How can a small protein grip a surface that combines exposed backbone, oily side chains and charges, each needing a different partner? The target is a DUF1499 domain-containing protein from Roseobacteraceae, and the site is a strand edge with neighboring helices and loops. All structures and binding outcomes here are computed predictions, not measurements.

Target: MIWRAPYEEGLLKSLDEVIRKTPRTDVVAGSLADGQITYVTRSALMGYPDFTTIGIYGDDPRYAEIYARSRFGKSDLGVNAKRVEGWLTEIKTR

Starting minibinder: QEVRARFFSKKEAKKEVEEMIKKLEKKKKRDEEEEKQLKKLKKFLKLLKEEKDENKRVFILVIVSKDGKEIFSEIGWLDEGEEEEEQ

The two are predicted to dock like this:
């Protein structure tokens, strides 16, 4: 175990704040206390849901992770990647 | 498509990058994209070894294909350390 909870816990909290500010995004499961949160973000035009899960994982090593995926689209046209990159940019400025 | 972004300490990132390089080097043939990935990882490994700040953090971005395979896409520093690399 190289490092302990403050790093991962702080990052998870920051991710939660940034993701909640994303338009058309709601929490559908989990909490910071659970160490895992799932959100749904709906597209503006068609209302298609994209799901995002953040959490702290691993035993040795531990890491934080964003997992973004679409439910209905055959192709997300890179939307999930762009969304995650945008969240990374927001985190870097904090 | 599915995307995963993972965040590591500098020390753990070094271990992860070394493992990713091993996997790519084990392949008999690498396509053009895999060669780009290998170069990118080796370049960042050098940065990891040179970085003196032990508190710097790393992100690794992967794309997950429909069959569940993780394909490395991007690696970088999470902390504000983006260089204003003016030419």
């Amino acid at each position: 175990m190289i490092w302990r909870a403050p790093y991962e816990e702080g990052l998870l909290k920051s991710l939660d704040e940034v993701i909640r500010k994303t338009p058309r995004t709601d929490v559908v499961a989990g909490s910071l206390a659970d160490g895992q949160i799932t959100y749904v973000t709906r597209s503006a035009l068609m209302g298609y849901p994209d799901f995002t899960t953040i959490g702290i994982y691993g035993d040795d090593p531990r890491y934080a992770e964003i997992y973004a995926r679409s439910r209905f689209g055959k192709s997300d046209l890179g939307v999930n990647a762009k969304r995650v990159e945008g969240w990374l940019t927001e985190i870097k400025t904090r | 498509q599915e995307v995963r972004a993972r965040f590591f300490s500098k020390k753990e990132a070094k271990k992860e990058v070394e493992e990713m390089i091993k996997k790519l080097e084990k392949k008999k043939k690498r396509d053009e994209e895999e060669e780009k990935q290998l170069k990118k990882l080796k370049k960042f490994l050098k940065l990891l070894k040179e970085e003196k700040d032990e508190n710097k953090r790393v992100f690794i971005l992967v794309i997950v294909s429909k069959d569940g395979k993780e394909i490395f896409s991007e690696i970088g520093w999470l902390d504000e350390g983006e260089e204003e690399e003016e030419q």

The binder's first strand pairs with the target strand around Ala64 to Ala68. Every swap is made in the binder, on the working design, meaning the best so far.

## Round 1

Problem: Binder Arg4 forms a salt bridge with target Glu65 and lies against Tyr67; binder Leu78 touches target Leu11 and Ile91. Should p.Arg4Phe + p.Leu78Gln go into affinity maturation?

Solution: No; predicted binding falls sharply, and no reliable complex emerges. Losing a charge pair and making an oily contact polar could both contribute.

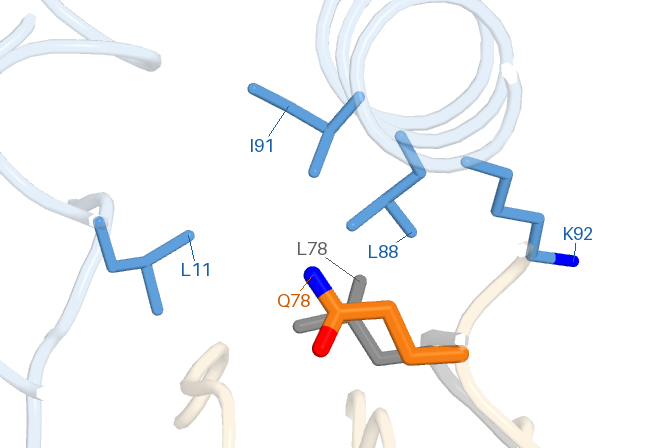
p.Leu78Gln overlaid on the earlier pose near target Leu11 and Ile91, with the old side chain gray, the new orange and target residues blue. Dashes in these pictures mark polar contacts in a single prediction; some don't hold up in repeat predictions, and the text doesn't count them.

## Round 2

Problem: Binder Arg4 and Arg6 both pair with target Glu65, resting on Tyr67 and Tyr63 respectively. Is p.Arg4Val + p.Arg6Ser predicted to bind less well than the working design?

Solution: Yes, predicted binding is much weaker, with no dependable pose. These short, neutral replacements probably leave the target's glutamate without a partner.

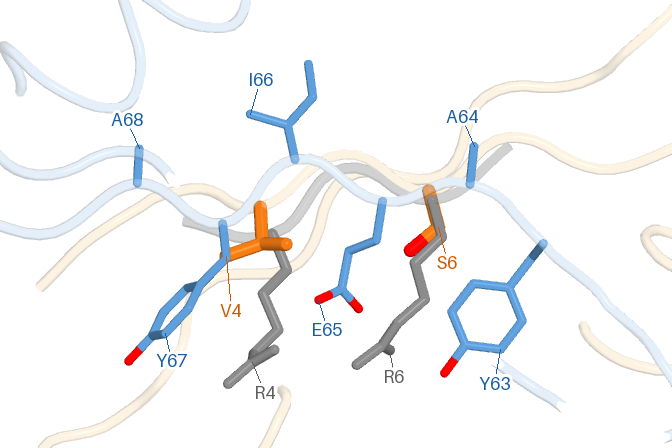
p.Arg4Val + p.Arg6Ser overlaid on the earlier pose near target Tyr63, Glu65 and Tyr67.

## Round 3

Problem: Binder Glu74 has no lasting target contact, while Leu78 meets target Leu11 and Ile91. Does p.Glu74Trp + p.Leu78Lys weaken or strengthen the predicted association?

Solution: It weakens it greatly, leaving the placement uncertain. Lysine's charge plausibly suits the oily patch poorly, though the tryptophan may also matter.

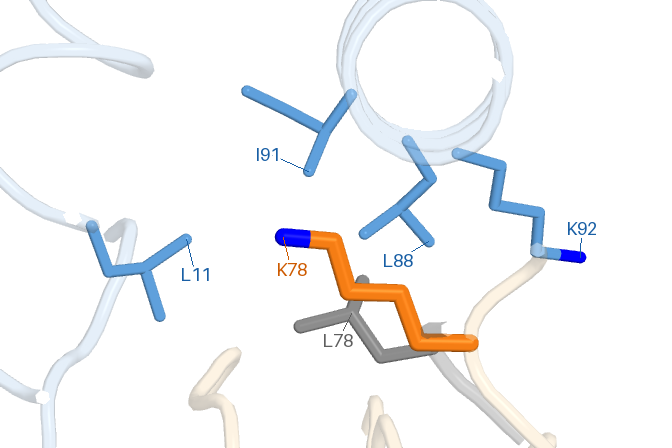
p.Leu78Lys overlaid on the earlier pose near target Leu11 and Ile91.

## Round 4

Problem: Binder Gln1 and Ala5 make backbone hydrogen bonds to target Asn80 and Ile66 respectively. Could p.Gln1Tyr + p.Ala5Met boost predicted affinity?

Solution: No, predicted affinity drops steeply and no convincing pose remains. Methionine may crowd the strand pairing, but its effect cannot be separated from tyrosine's.

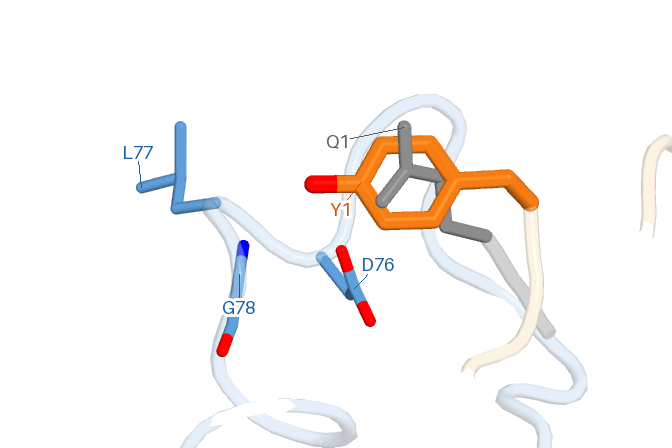
p.Gln1Tyr overlaid on the earlier pose near target Asp76, Leu77 and Gly78.

## Round 5

Problem: Binder Ala5 pairs with the backbone of target Ile66, and binder Ser9 grazes target Tyr7. Is p.Ala5Ser + p.Ser9Thr expected to strengthen binding?

Solution: No, it is predicted to bind far worse, without a trustworthy pose. A hydroxyl may be unwelcome beside target Ile66, but the contacts hardly explain so large an effect.

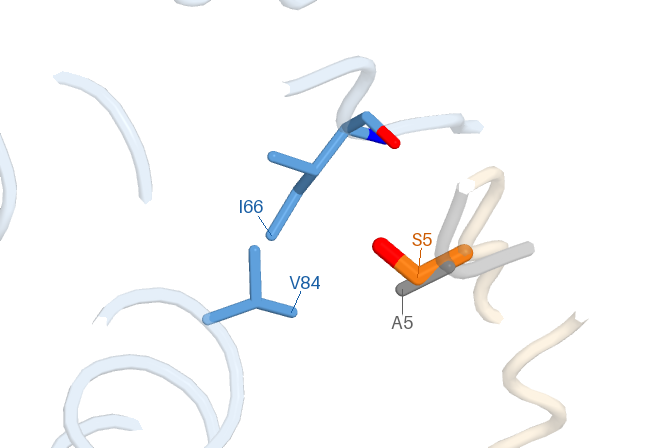
p.Ala5Ser overlaid on the earlier pose near target Ile66 and Val84.

## Round 6

Problem: Binder Ala5 faces target Ile66, and binder Phe8 leans on target Tyr63. Should p.Ala5Glu + p.Phe8Tyr be taken forward?

Solution: No; modelled binding suffers badly and the docking is uncertain. Position 5 may need a small nonpolar side chain, although each replacement there comes with another swap.

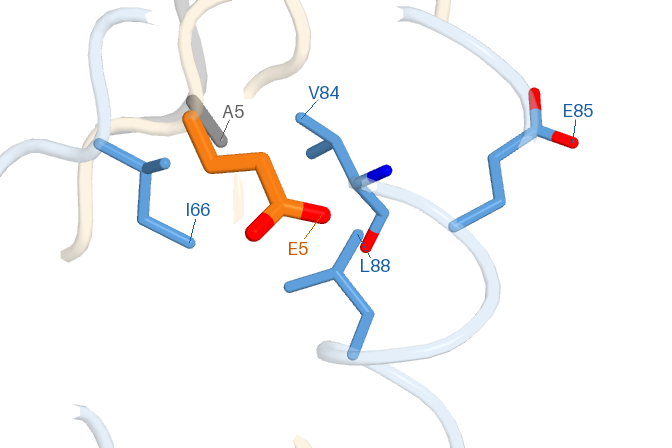
p.Ala5Glu overlaid on the earlier pose near target Ile66, Val84 and Glu85.

## Round 7

Problem: Binder Val3 bonds to the backbone of target Ala68 and nestles against Asn80, Ala81 and Val84; binder Arg6 pairs with target Glu65. Would one expect p.Val3Ile + p.Arg6Tyr to bind less well?

Solution: Yes, far poorer binding is expected, with no settled pose. Isoleucine may overfill a snug space, and tyrosine cannot form the salt bridge.

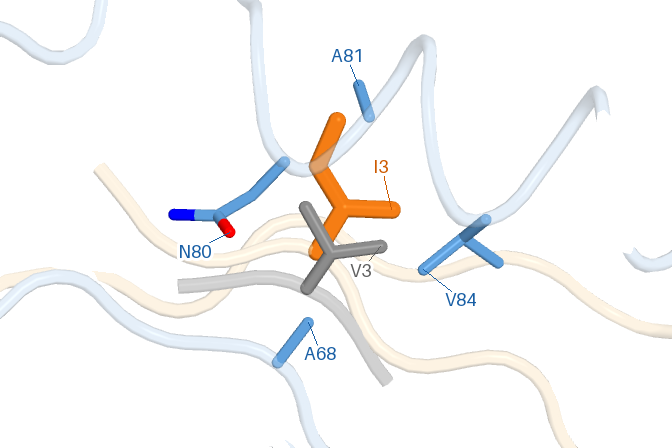
p.Val3Ile overlaid on the earlier pose near target Ala68, Asn80, Ala81 and Val84.

## Round 8

Problem: Binder Arg4 pairs with target Glu65, while binder Lys66 only brushes target Lys74. Does p.Arg4Glu + p.Lys66Arg loosen or tighten the modelled association?

Solution: It loosens it severely, and no credible complex forms. The likelier cause is the charge reversal, which would turn attraction to target Glu65 into repulsion.

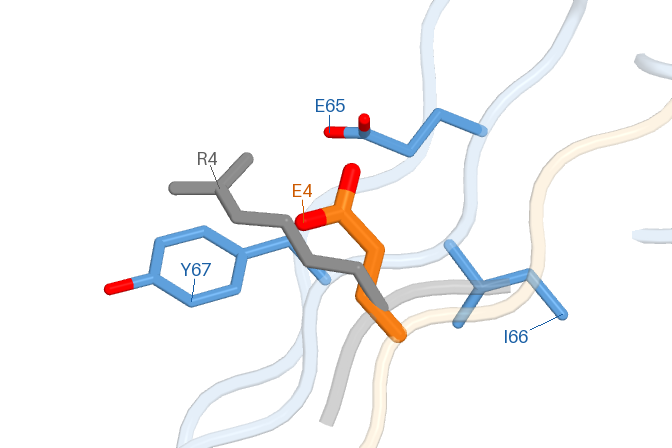
p.Arg4Glu overlaid on the earlier pose near target Glu65 and Tyr67.

## Round 9

Problem: Binder Phe7 sits among target Leu11, Ala64, Ile66 and Leu88, and binder Arg4 pairs with target Glu65. Could p.Arg4Glu + p.Phe7Tyr raise computed affinity?

Solution: No, computed affinity plunges and the pose is unreliable. Tyrosine may bury a hydroxyl, but the repeated charge reversal prevents judging it separately.

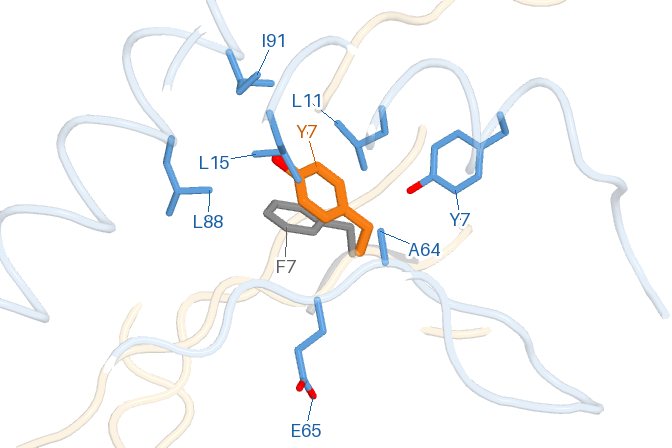
p.Phe7Tyr overlaid on the earlier pose near target Leu11, Ala64 and Leu88.

## Round 10

Problem: Binder Arg4 and Arg6 flank target Glu65 and touch Tyr67 and Tyr63. Is p.Arg4Ile + p.Arg6Phe likely to improve modelled binding?

Solution: No, predicted binding is much weaker, with no clear placement. Hydrophobic bulk beside the target's tyrosines apparently cannot replace the charge pairs.

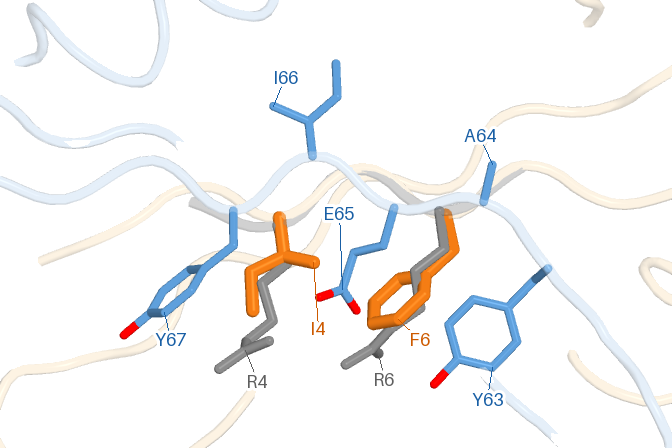
p.Arg4Ile + p.Arg6Phe overlaid on the earlier pose near target Tyr63, Glu65 and Tyr67.

## Round 11

Problem: Binder Phe7 contacts target Leu11, Ala64, Ile66 and Leu88; binder Ser73 has no steady target partner. Should p.Phe7Ile + p.Ser73Lys go into affinity maturation?

Solution: Yes; predicted binding improves, and both swaps enter the working design. Binder Ile7 keeps the backbone bond to target Ala64 and packs against Leu11 and Leu88, while binder Leu78 trades target Leu11 for Leu88. Isoleucine favors strands and may fit better, though binder Lys73 could help indirectly despite making no lasting contact.

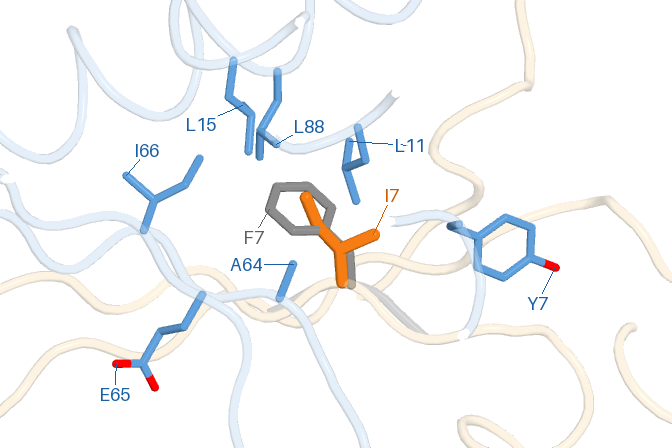
p.Phe7Ile near target Leu11, Ala64, Ile66 and Leu88.

## Round 12

Problem: Binder Gln1 now only skims the target around Asp76 and Asn80, and binder Leu61 rests against target Glu85. Is p.Gln1Glu + p.Leu61Asn expected to bind less well than the working design?

Solution: Yes, it is predicted to bind far less well, with no dependable pose. Glutamate may repel target Asp76, and asparagine may cost both packing and strand stability.

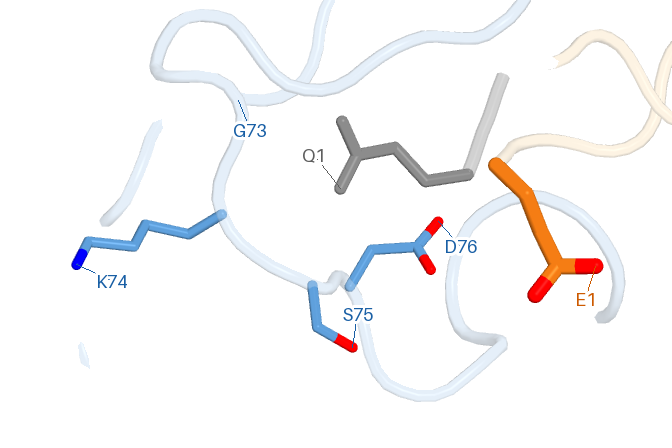
p.Gln1Glu overlaid on the earlier pose near target Lys74 and Asp76.

## Round 13

Problem: Binder Gln1 lies near target Asp76, and binder Val3 fits against target Asn80, Ala81 and Val84. Does p.Gln1Glu + p.Val3Thr weaken or strengthen the predicted association?

Solution: It weakens it. Binder Thr3 keeps valine's contacts and adds a hydrogen bond to the backbone of target Ala81, but binder Glu1 sits close to target Asp76. That repulsion, or burying a more polar residue, may outweigh the new bond.

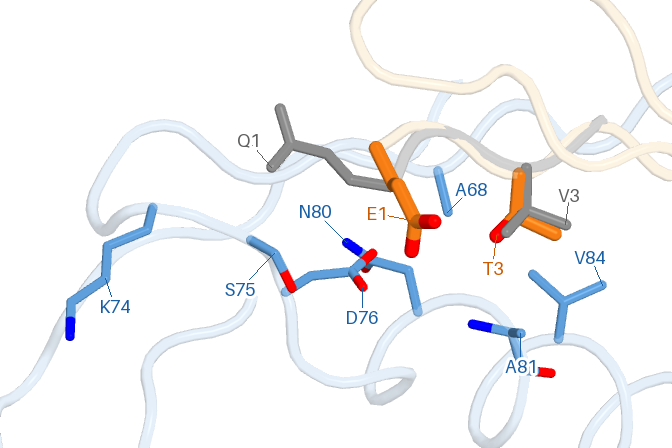
p.Gln1Glu + p.Val3Thr near target Asp76, Asn80, Ala81 and Val84.

## Round 14

Problem: Binder Glu12 touches target Pro61 and Arg62, and binder Phe59 touches target Leu88. Could p.Glu12Asp + p.Phe59Tyr boost predicted affinity?

Solution: No, predicted affinity stays about level, so neither swap is kept. Binder Asp12 hydrogen-bonds to target Tyr7 and the Arg62 backbone but approaches the like-charged Asp60. Binder Tyr59 adds target Lys92, while binder Leu78 loses target Leu88. Gains and losses may cancel.

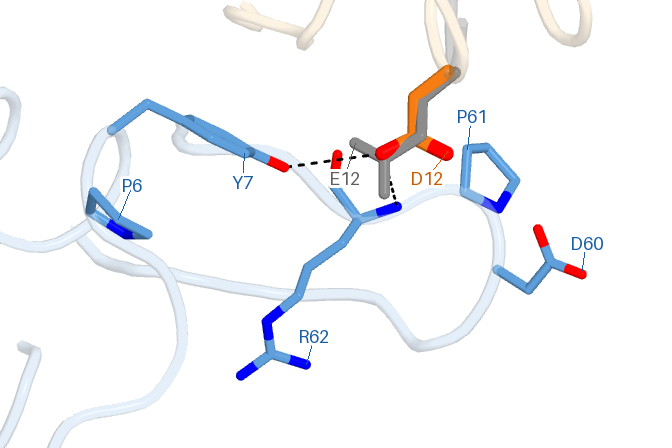
p.Glu12Asp near target Tyr7, Asp60, Pro61 and Arg62.

## Round 15

Problem: Binder Arg57 just grazes target Leu11, and binder Phe59 lies on target Leu88. Is p.Arg57Leu + p.Phe59Tyr expected to strengthen binding?

Solution: Yes, stronger binding is predicted, and both swaps join the working design. Binder Leu57 packs against target Tyr7, and binder Tyr59 retains target Leu88. Leucine plausibly suits this nonpolar surface better than arginine, though neither swap is tested alone.

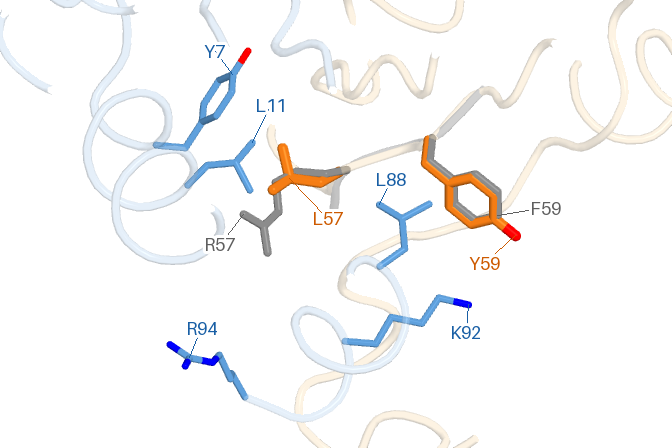
p.Arg57Leu + p.Phe59Tyr near target Tyr7, Leu11, Leu88 and Lys92.

## Round 16

Problem: Binder Gln1 lightly touches target Asp76 and its surroundings; binder Glu70 makes no lasting target contact. Should p.Gln1Glu + p.Glu70Ile be taken forward?

Solution: No; modelled binding declines. Binder Ile70 finds no partner, and binder Glu1 again approaches target Asp76. Repulsion there would fit every round containing that swap.

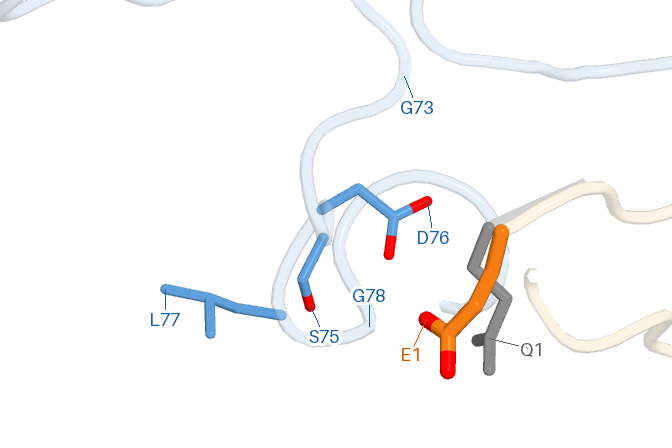
p.Gln1Glu near target Ser75, Asp76 and Leu77.

## Round 17

Problem: Binder Phe8 covers target Pro61 and Tyr63, and binder Lys15 forms a salt bridge with target Asp60. Would one expect p.Phe8Gly + p.Lys15His to bind less well?

Solution: Yes, predicted binding is much weaker. Neither new residue holds a steady target contact, although binder Ile7 picks up target Leu88. Losing both the ring and the salt bridge probably releases this end of the interface.

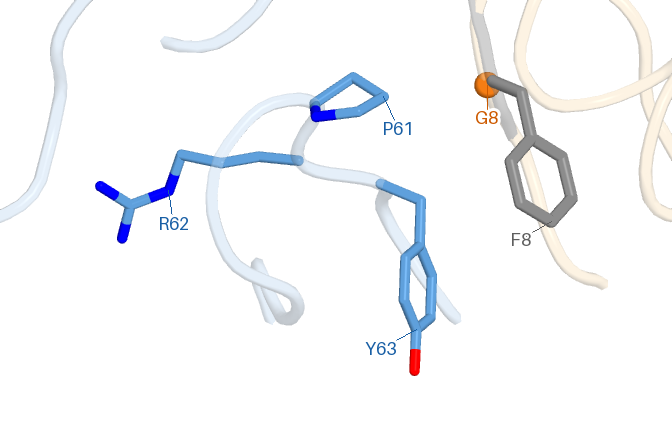
p.Phe8Gly near target Pro61, Arg62 and Tyr63.

## Round 18

Problem: Binder Gln1 skims target Asp76 and Asn80, while binder Leu78 meets target Leu88 and Ile91. Does p.Gln1Met + p.Leu78Phe loosen or tighten the modelled association?

Solution: It loosens it. Binder Met1 remains peripheral, and binder Phe78 additionally reaches target Leu11 and Lys92. However, binder Ala5 loses its packing on target Ile66, and binder Tyr59 loses target Leu88, suggesting that the larger ring displaces other contacts.

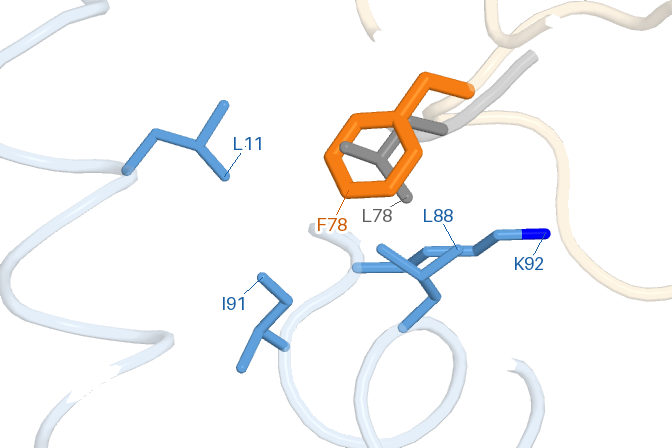
p.Leu78Phe near target Leu11, Leu88, Ile91 and Lys92.

## Round 19

Problem: Binder Arg4 pairs with target Glu65 beside Tyr67, and binder Phe8 spans target Pro61 and Tyr63. Could p.Arg4Phe + p.Phe8Met raise computed affinity?

Solution: No, predicted affinity falls. Binder Phe4 still touches target Glu65 and Tyr67 but forms no salt bridge, and binder Met8 keeps only target Tyr63. Either loss could account for the decline.

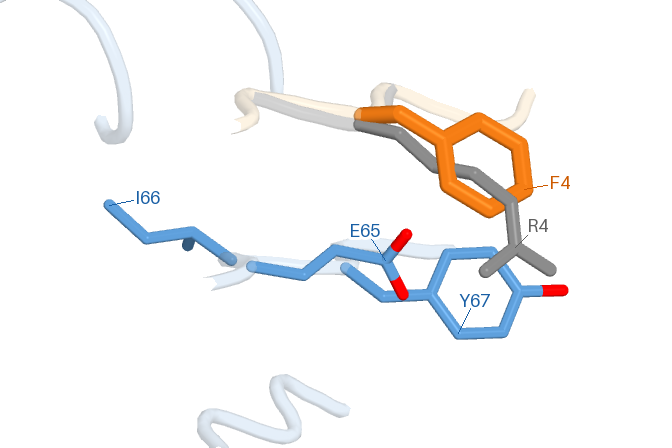
p.Arg4Phe near target Glu65, Ile66 and Tyr67.

## What this target wants

The best design comes from round 15 and carries p.Phe7Ile + p.Arg57Leu + p.Phe59Tyr + p.Ser73Lys. It is predicted to bind far better than the start, with a confidently modelled interface.

Final sequence: QEVRARIFSKKEAKKEVEEMIKKLEKKKKRDEEEEKQLKKLKKFLKLLKEEKDENKLVYILVIVSKDGKEIFKEIGWLDEGEEEEEQ

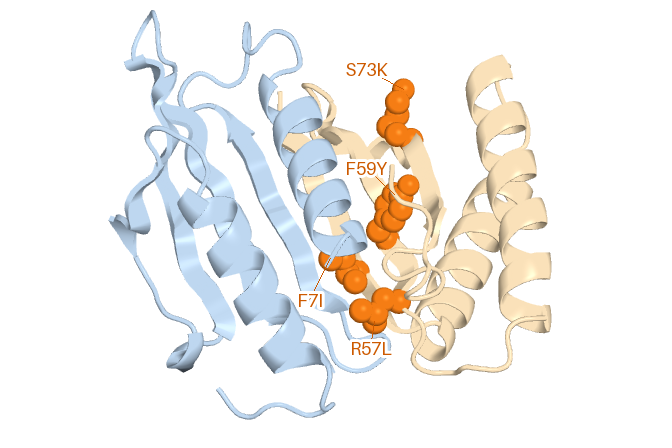
The final complex, with the target pale blue, the binder pale orange and side chains that differ from the start as orange spheres.

The predictions favor a binder strand whose positions 3, 5 and 7 pair with the backbones of target Ala68, Ile66 and Ala64, using compact nonpolar side chains: valine, alanine and isoleucine. On the strand's other face, they favor binder Arg4 and Arg6 around target Glu65, and Phe8 over target Pro61 and Tyr63. Nearby, binder Lys15 complements target Asp60.

Against the target's helices, they favor hydrophobic packing: binder Leu57 on target Tyr7, Tyr59 on target Leu88, Leu61 along target Glu85, and Leu78 on target Leu88 and Ile91.

They disfavor removing either arginine, putting an acid at binder position 1 beside target Asp76, and adding bulk or polarity at binder positions 3, 5 and 78. Because all swaps come in pairs, these preferences for individual positions remain inferences.